Side-chain replacements in a nanobody against a CoA-binding protein

The starting design is a 124-residue nanobody, modelled against a CoA-binding protein from Lentisphaerota.

Target sequence: MNAGKNSNIVVLGASNKPEKYSYMAVDMLKSHGFNVIPVHPSGISVCNLDTKRSLLEINASIDTLSIYVNSSLSSRESEAILKLNPRRIIFNPGTENPSLENICSQKGIEVIHACTLVLLRTSSF

Starting nanobody: QVQLQQSGGGLVQAGGSLRLSCAASGRTSRIVFTGWFRQAPGKEREFVGGIDGSSGTTTYADSVRGRFTISRDDAKATVYLQMNSLKPEDTAVYYCATVLLVRDDDYVDYKEIWGQGTQVTVSS

Computed backbone of the complex, before any changes:
């Protein structure tokens, strides 16, 4: 199910470097009218948005969590991801984590394997 | 460095068919997605369809759904766009773009490579 306008979207592993896909995802999500929350332990601002250092700092209801970290890192974040309880989670190519995906599915979180930028470019986000 | 070589365009009558090819060479990274885009004179570039590099799942824009089919030949590193029941409004320069997985550290990233473009002209 696509995200509605003004939905809260979390980008885990958001880079502050403009050439990175995770930066472009934050930028494109912002330009599409979503409320974007970048997450990176550095805390460095992304696209003039305040970056959270951890998922645990987020107090908003989250529609979509988009993953740009490898499976080792996302496994370490498993508990925080489940607490965040997003409506859906997008595993961008190369971020697949079958164990976490199964746990999310069992909790009723919609699991999607897709490139976030492709979904945005095709109006399927 | 990865390069994309496009082929297959041309002039065709309305109702006809064409097949476009997008061949990747010099690849050192995993292809995670290949998309077809088109740009008609005076219009913005628009998405036509694409194929997931891993699953092979295809996605199409509404304007071409049921008329265009995307397939791939992994041995040739080539993606095809089969265009059937062509209409004058399908006239455009068609571009393929490939998304490559570039790094596999703690953070995942990608690179877009674009083909040179192929003219398709559909006469009524």
């Amino acid at each position: 199910m696509n995200a509605g306008k003004n939905s809260n979207i979390v980008v885990l592993g958001a880079s502050n470097k403009p050439e990175k896909y995770s930066y472009m995802a934050v930028d494109m999500l912002k330009s599409h009218g979503f409320n974007v929350i970048p997450v990176h332990p550095s805390g460095i601002s992304v696209c003039n948005l305040d970056t959270k250092r951890s998922l645990l700092e987020i107090n908003a209801s989250i529609d979509t969590l988009s993953i740009y970290v490898n499976s080792s890192l996302s496994s370490r974040e498993s508990e925080a991801i489940l607490k965040l309880n997003p409506r859906r989670i997008i595993f961008n190519p190369g971020t697949e984590n079958p164990s976490l995906e199964n746990i999310c599915s069992q909790k009723g979180i919609e699991v999607i394997h897709a490139c976030t930028l492709v979904l945005l470019r095709t109006s399927s986000f | 460095q990865v390069q994309l070589q496009q082929s297959g365009g041309g002039l065709v009558q309305a109702g006809g068919s064409l097949r476009l090819s997008c061949a990747a060479s010099g690849r050192t990274s995993r292809i995670v997605f290949t998309g077809w885009f088109r740009q008609a004179p005076g219009k913005e570039r628009e998405f036509v369809g694409g194929i997931d590099g891993s699953s092979g799942t295809t996605t199409y824009a509404d304007s071409v759904r049921g008329r265009f089919t995307i397939s791939r030949d992994d041995a040739k590193a080539t993606v095809y766009l089969q265009m059937n029941s062509l209409k004058p409004e399908d006239t455009a320069v068609y571009y393929c773009a490939t998304v490559l997985l570039v790094r596999d550290d703690d953070y995942v990233d990608y690179k877009e490579i674009w083909g040179q473009g192929t003219q398709v002209t559909v006469s009524s």

The nanobody sits mainly on its CDR3 loop, which pairs backbones with target Tyr68 and Asn70 and forms salt bridges to Lys20 and Arg121. CDR1 and the framework rest against target Pro93, Val118 and Thr122. Numbering is sequential along each chain, without an antibody scheme. All structures and binding outcomes here are computed, and none has been measured. Every replacement is in the nanobody and is made on, and compared with, the best design so far.

Design 1. Val108 pairs backbones with target Tyr68 and touches Gly94 and Thr95. Tyr110 lies against target Tyr21, Tyr68 and Pro93, hydrogen bonding to the Pro93 backbone. Does changing valine 108 to isoleucine and tyrosine 110 to phenylalanine improve binding? Prediction: No, it makes binding far worse. No reliable placement emerges. Phenylalanine lacks tyrosine's hydroxyl, a possible cause, though the two replacements are not separated.

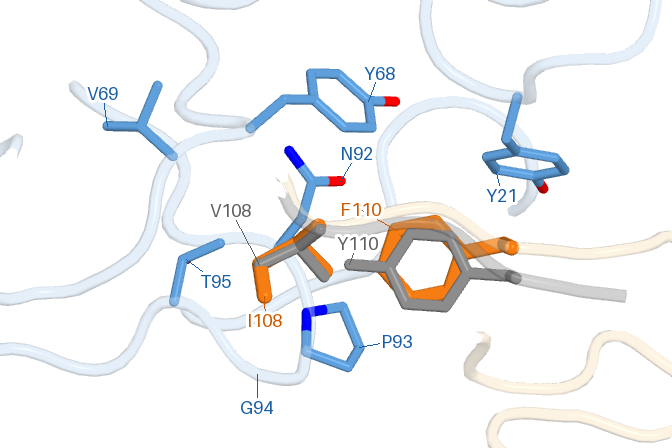
Valine 108 to isoleucine and tyrosine 110 to phenylalanine near Tyr21, Tyr68 and Pro93, with old side chains gray, new ones orange and target residues blue. These views use one predicted model apiece and draw its polar contacts as dashes; some don't hold up in repeat predictions, and the text doesn't count them.

Design 2. Val32 touches target Pro93, and Asp105 makes a backbone hydrogen bond to Asn70. If valine 32 went to phenylalanine and aspartate 105 to threonine, would binding suffer? Prediction: No, it would hold about steady. The ring also reaches target Cys115, without evident benefit. Threonine keeps the hydrogen bond, which probably needs no particular side chain.

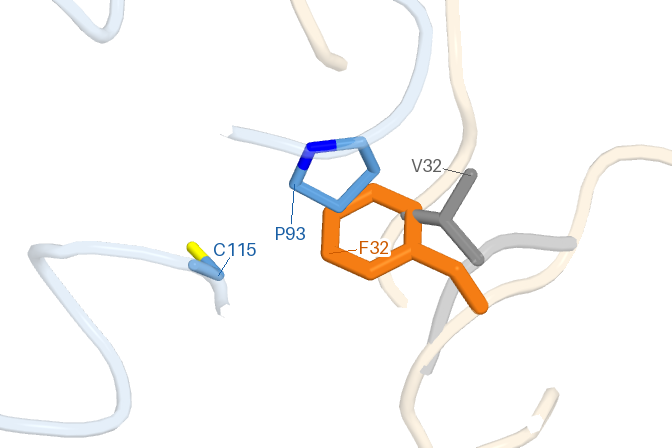
Valine 32 to phenylalanine beside target Pro93 and Cys115.

Design 3. Asp52 in CDR2 has no lasting target contact, while Val108 lies by target Tyr68, Gly94 and Thr95. Is the variant with aspartate 52 to valine and valine 108 to isoleucine an improvement? Prediction: Yes, a large one, and both carry forward. Ile108 keeps the backbone pairing and nestles against target Tyr68, Val69, Asn70 and Thr95. Val52 grazes target Glu96, His113 and Ala114, and nanobody Ser54 gains a hydrogen bond to Glu96. Fuller packing and removing an acid near Glu96 may both help. The result also points to Phe110 as the trouble in design 1.

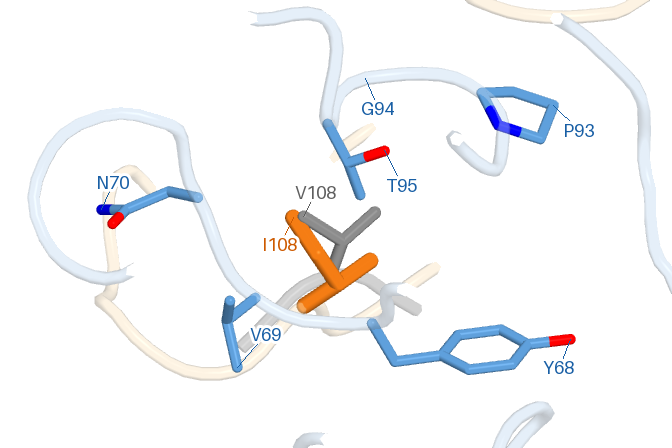
Valine 108 to isoleucine among target Tyr68, Val69, Asn70 and Thr95.

Design 4. Asp106 hydrogen bonds to target Asn70, touches Leu73 and forms a salt bridge with Arg76. Tyr107 sits among target Gly13, His40, Pro41, Val69 and Leu73. Say whether aspartate 106 to methionine with tyrosine 107 to leucine raises binding. Prediction: It doesn't; it lowers it. Methionine keeps the backbone pairing and Leu73 contact but loses the side chain's polar bonds. Leucine reaches only Gly13 and His40, probably underfilling the site.

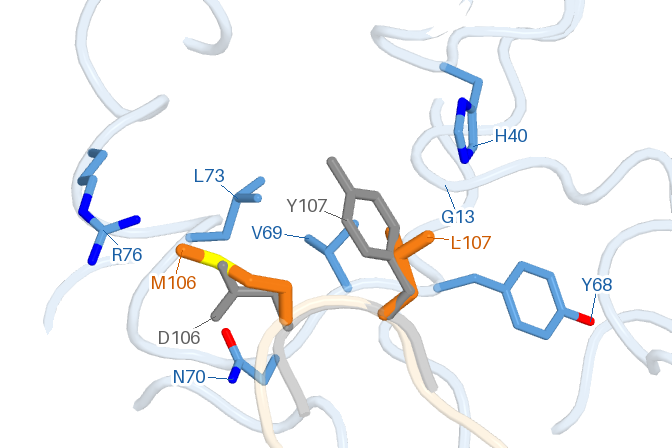
Aspartate 106 to methionine and tyrosine 107 to leucine near target His40, Asn70, Leu73 and Arg76.

Design 5. Val52 brushes target Glu96, His113 and Ala114, and Val99 in CDR3 rests on Tyr21. What is the call on valine 52 to serine with valine 99 to leucine: keep, cut or indifferent? Prediction: Cut; binding worsens. Leucine still meets Tyr21, but serine grazes only Glu96, and nanobody Ser54 stops packing against that residue. CDR2 may sit less snugly.

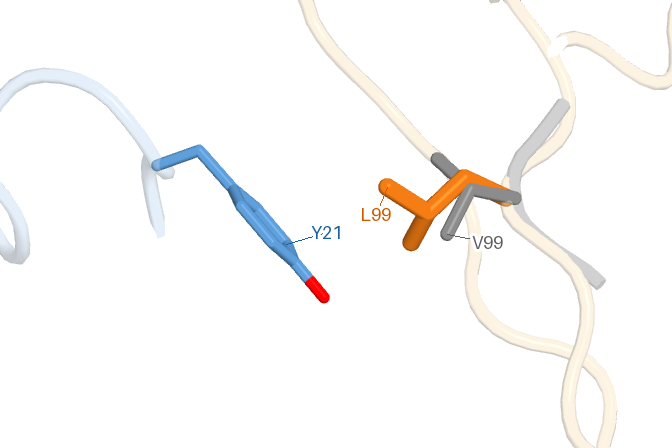
Valine 99 to leucine beside target Tyr21.

Design 6. Thr57 in CDR2 just reaches target His113, and Val99 touches Tyr21. Imagine changing only threonine 57 to serine and valine 99 to leucine. How would affinity compare? Prediction: Higher, and both carry forward. Each keeps its partner, while nanobody Ile108 loses touch with target Asn70 and Tyr110 with Tyr68, so the contacts do not explain the gain. Since Leu99 appears here too, Ser52 was the likelier liability in design 5.

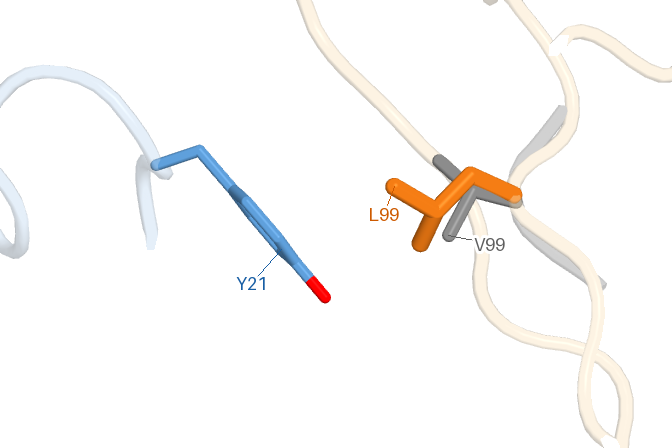
Valine 99 to leucine, shown with target Tyr21.

Design 7. Ser54 hydrogen bonds to target Glu96, Ile108 pairs backbones with Tyr68, and Tyr110 touches Tyr21 and Pro93. Does changing serine 54 to glycine, isoleucine 108 to proline and tyrosine 110 to histidine improve binding? Prediction: No, it makes binding much worse. Glycine lets go of Glu96, and proline, lacking an amide hydrogen, loses the backbone pairing. Histidine hydrogen bonds to Pro93 but no longer packs against it. Nanobody Arg103 also approaches the like-charged target Lys20. Any of these could contribute.

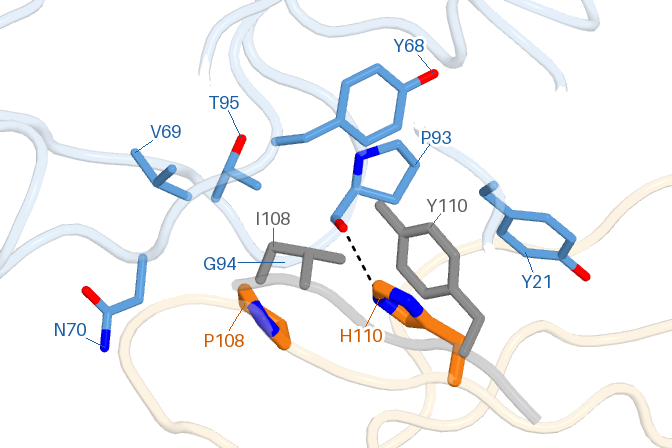
Isoleucine 108 to proline and tyrosine 110 to histidine near target Tyr21, Tyr68 and Pro93.

Design 8. Phe33 in CDR1 covers target Pro93 and Val118, while Asp106 bonds to Asn70 and touches Leu73. If phenylalanine 33 went to tyrosine and aspartate 106 to glycine, would binding suffer? Prediction: No, it would stay about level. Tyrosine adds target Cys115, nanobody Ser55 gains a hydrogen bond to His113, and glycine keeps only the backbone pairing. Gains may offset losses, or the aspartate side chain may matter little.

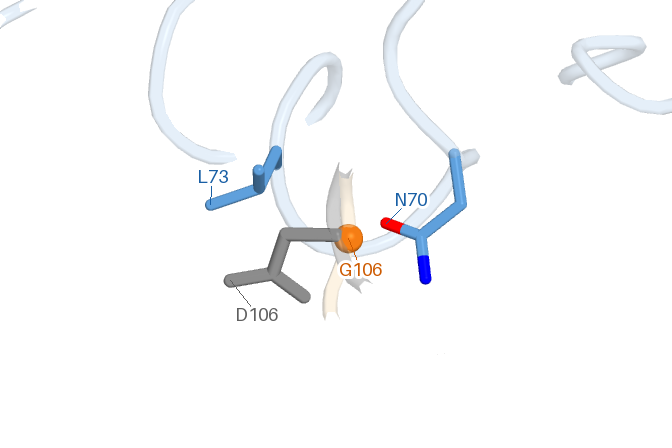
Aspartate 106 to glycine beside target Asn70 and Leu73.

Design 9. Tyr107 fills the site around target Gly13 and His40, and Tyr110 spans Tyr21 and Pro93. Is the variant with tyrosine 107 to glutamine and tyrosine 110 to tryptophan an improvement? Prediction: No, a large regression. Glutamine hydrogen bonds to Gly13 and His40 but gives up the ring's packing. Tryptophan keeps the Pro93 hydrogen bond and adds target Tyr68 and Asn92. The new contacts apparently cannot make up for the fit of the tyrosines.

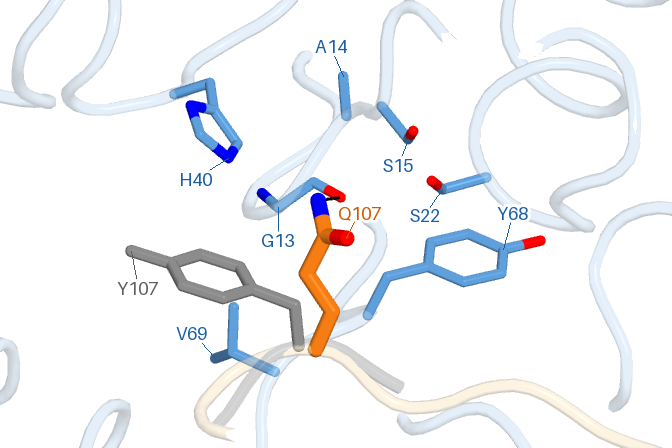
Tyrosine 107 to glutamine near target Gly13, His40 and Val69.

Design 10. Phe33 touches target Pro93 and Val118, Ser54 hydrogen bonds to Glu96, and Arg103 has no persistent partner. Say whether phenylalanine 33 to tyrosine, serine 54 to lysine and arginine 103 to glutamate together raise binding. Prediction: They do, and all three carry forward. Tyr33 adds target Cys115, and Glu103 hydrogen bonds to Asn70. Lys54 lies against Glu96, where its positive charge may help, although no salt bridge appears. The credit cannot be divided.

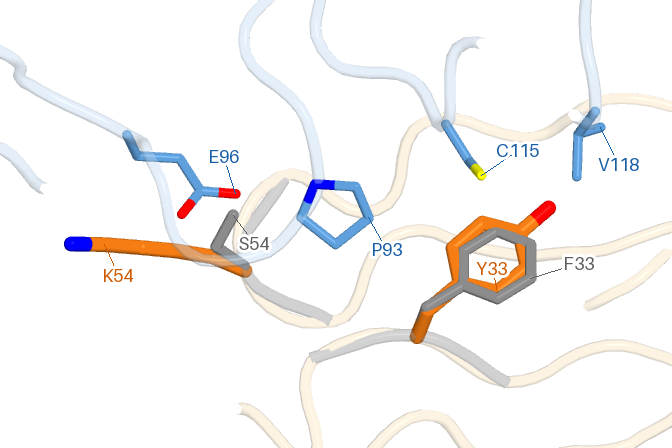
Phenylalanine 33 to tyrosine and serine 54 to lysine with target Pro93, Glu96, Cys115 and Val118.

Design 11. Ser55 touches target His113, and Tyr110 lies between Tyr21 and Pro93. Keep, cut or indifferent on serine 55 to lysine with tyrosine 110 to alanine? Prediction: Cut; binding worsens sharply. The nanobody finds no dependable position. Alanine can supply neither the ring's packing nor its hydrogen bond, a likely cause, though lysine may contribute.

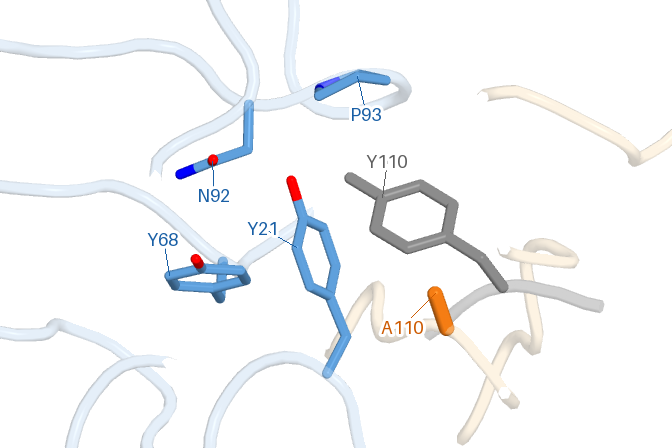
Tyrosine 110 to alanine near target Tyr21, Tyr68, Asn92 and Pro93.

Design 12. Leu99 and Tyr110 both touch target Tyr21, and Tyr110 also holds Pro93. Imagine changing only leucine 99 to phenylalanine and tyrosine 110 to tryptophan. How would affinity compare? Prediction: Far lower. The nanobody shifts, and Phe99 leaves Tyr21 for target Pro93, Cys115 and Val118. Tryptophan touches more residues but loses the Pro93 hydrogen bond, while nanobody Tyr33 and Phe47 come off Val118. Two larger rings probably crowd the interface.

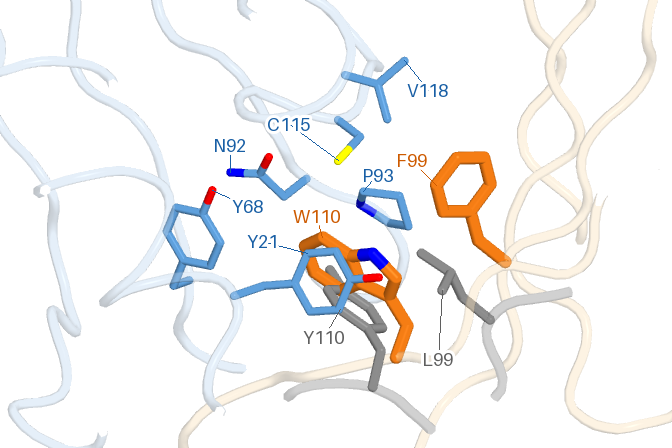
Leucine 99 to phenylalanine and tyrosine 110 to tryptophan among target Tyr21, Pro93, Cys115 and Val118.

Design 13. Lys54 rests on target Glu96, and Tyr110 meets Tyr21 and Pro93. Does changing lysine 54 to arginine and tyrosine 110 to isoleucine improve binding? Prediction: No, it makes binding far worse. Arginine keeps Glu96, but isoleucine retains only Tyr21, so losing Pro93 is the likelier cause. The side chains of nanobody Glu103 and Asp106 also lose their hydrogen bonds to target Asn70.

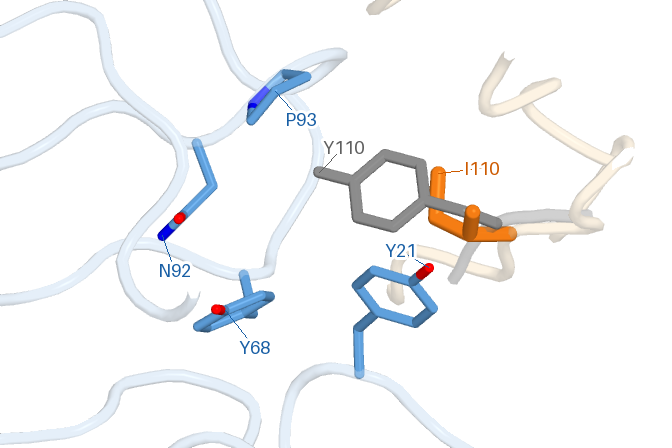
Tyrosine 110 to isoleucine near target Tyr21 and Pro93.

Design 14. Tyr33 covers target Pro93, Cys115 and Val118, Ser57 touches His113, and Glu112 hydrogen bonds to Tyr21. If tyrosine 33 went to alanine, serine 57 to arginine and glutamate 112 to aspartate, would binding suffer? Prediction: Yes, it would. Alanine keeps only Pro93, arginine merely skims target Ile112 and His113, and the shorter aspartate loses the hydrogen bond. Reduced reach at positions 33 and 112 may be responsible.

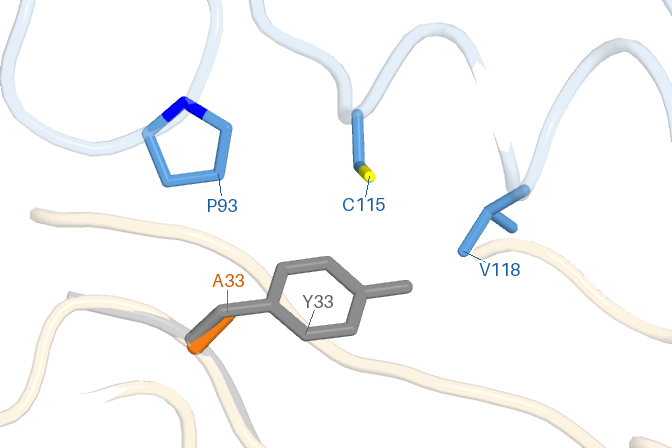
Tyrosine 33 to alanine beside target Pro93, Cys115 and Val118.

Design 15. Ser57 touches target His113, Leu101 touches Gly94, and Tyr110 links Tyr21 and Pro93. Is the variant with serine 57 to alanine, leucine 101 to isoleucine and tyrosine 110 to leucine an improvement? Prediction: No, a steep regression. Ala57 and Ile101 keep their partners, whereas Leu110 loses both the packing and the hydrogen bond at Pro93, which probably accounts for much of the drop.

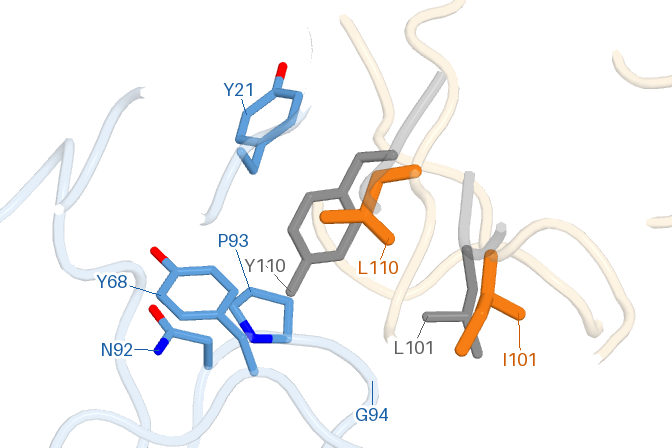
Leucine 101 to isoleucine and tyrosine 110 to leucine near target Tyr21, Pro93 and Gly94.

The best overall is design 10, which has a confidently modelled interface and is predicted to bind far better than the start. It carries Tyr33, Val52, Lys54, Ser57, Leu99, Glu103 and Ile108.

Final nanobody: QVQLQQSGGGLVQAGGSLRLSCAASGRTSRIVYTGWFRQAPGKEREFVGGIVGKSGSTTYADSVRGRFTISRDDAKATVYLQMNSLKPEDTAVYYCATLLLVEDDDYIDYKEIWGQGTQVTVSS

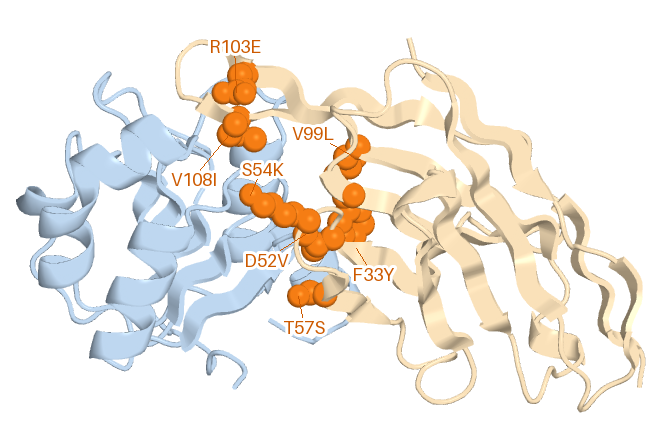
The final complex, with the target pale blue, the nanobody pale orange and side chains that differ from the start as orange spheres.

The predictions favor an interface carried by nanobody positions 106 to 110. Position 110 suits tyrosine, whose ring spans target Tyr21 and Pro93 while its hydroxyl can reach the Pro93 backbone. Every design replacing it fares far worse, although each carries other replacements too. Position 107 favors tyrosine against target Gly13, His40 and Val69, and position 108 a branched hydrophobic residue that preserves the backbone pairing with Tyr68. Position 106 pairs backbones with target Asn70 even when its side chain changes, and Asp109 complements target Lys20.

Around this core, the predictions favor an aromatic ring at 33 over target Pro93 and Val118, valine at 52, lysine at 54 beside Glu96, and glutamates at 103 and 112 reaching Asn70 and Tyr21. Leucine at 99 and serine at 57 fit, though these preferences all rest on combined replacements. The predictions argue against proline at 108, trading away either CDR3 tyrosine discussed here, and enlarging 99 and 110 together.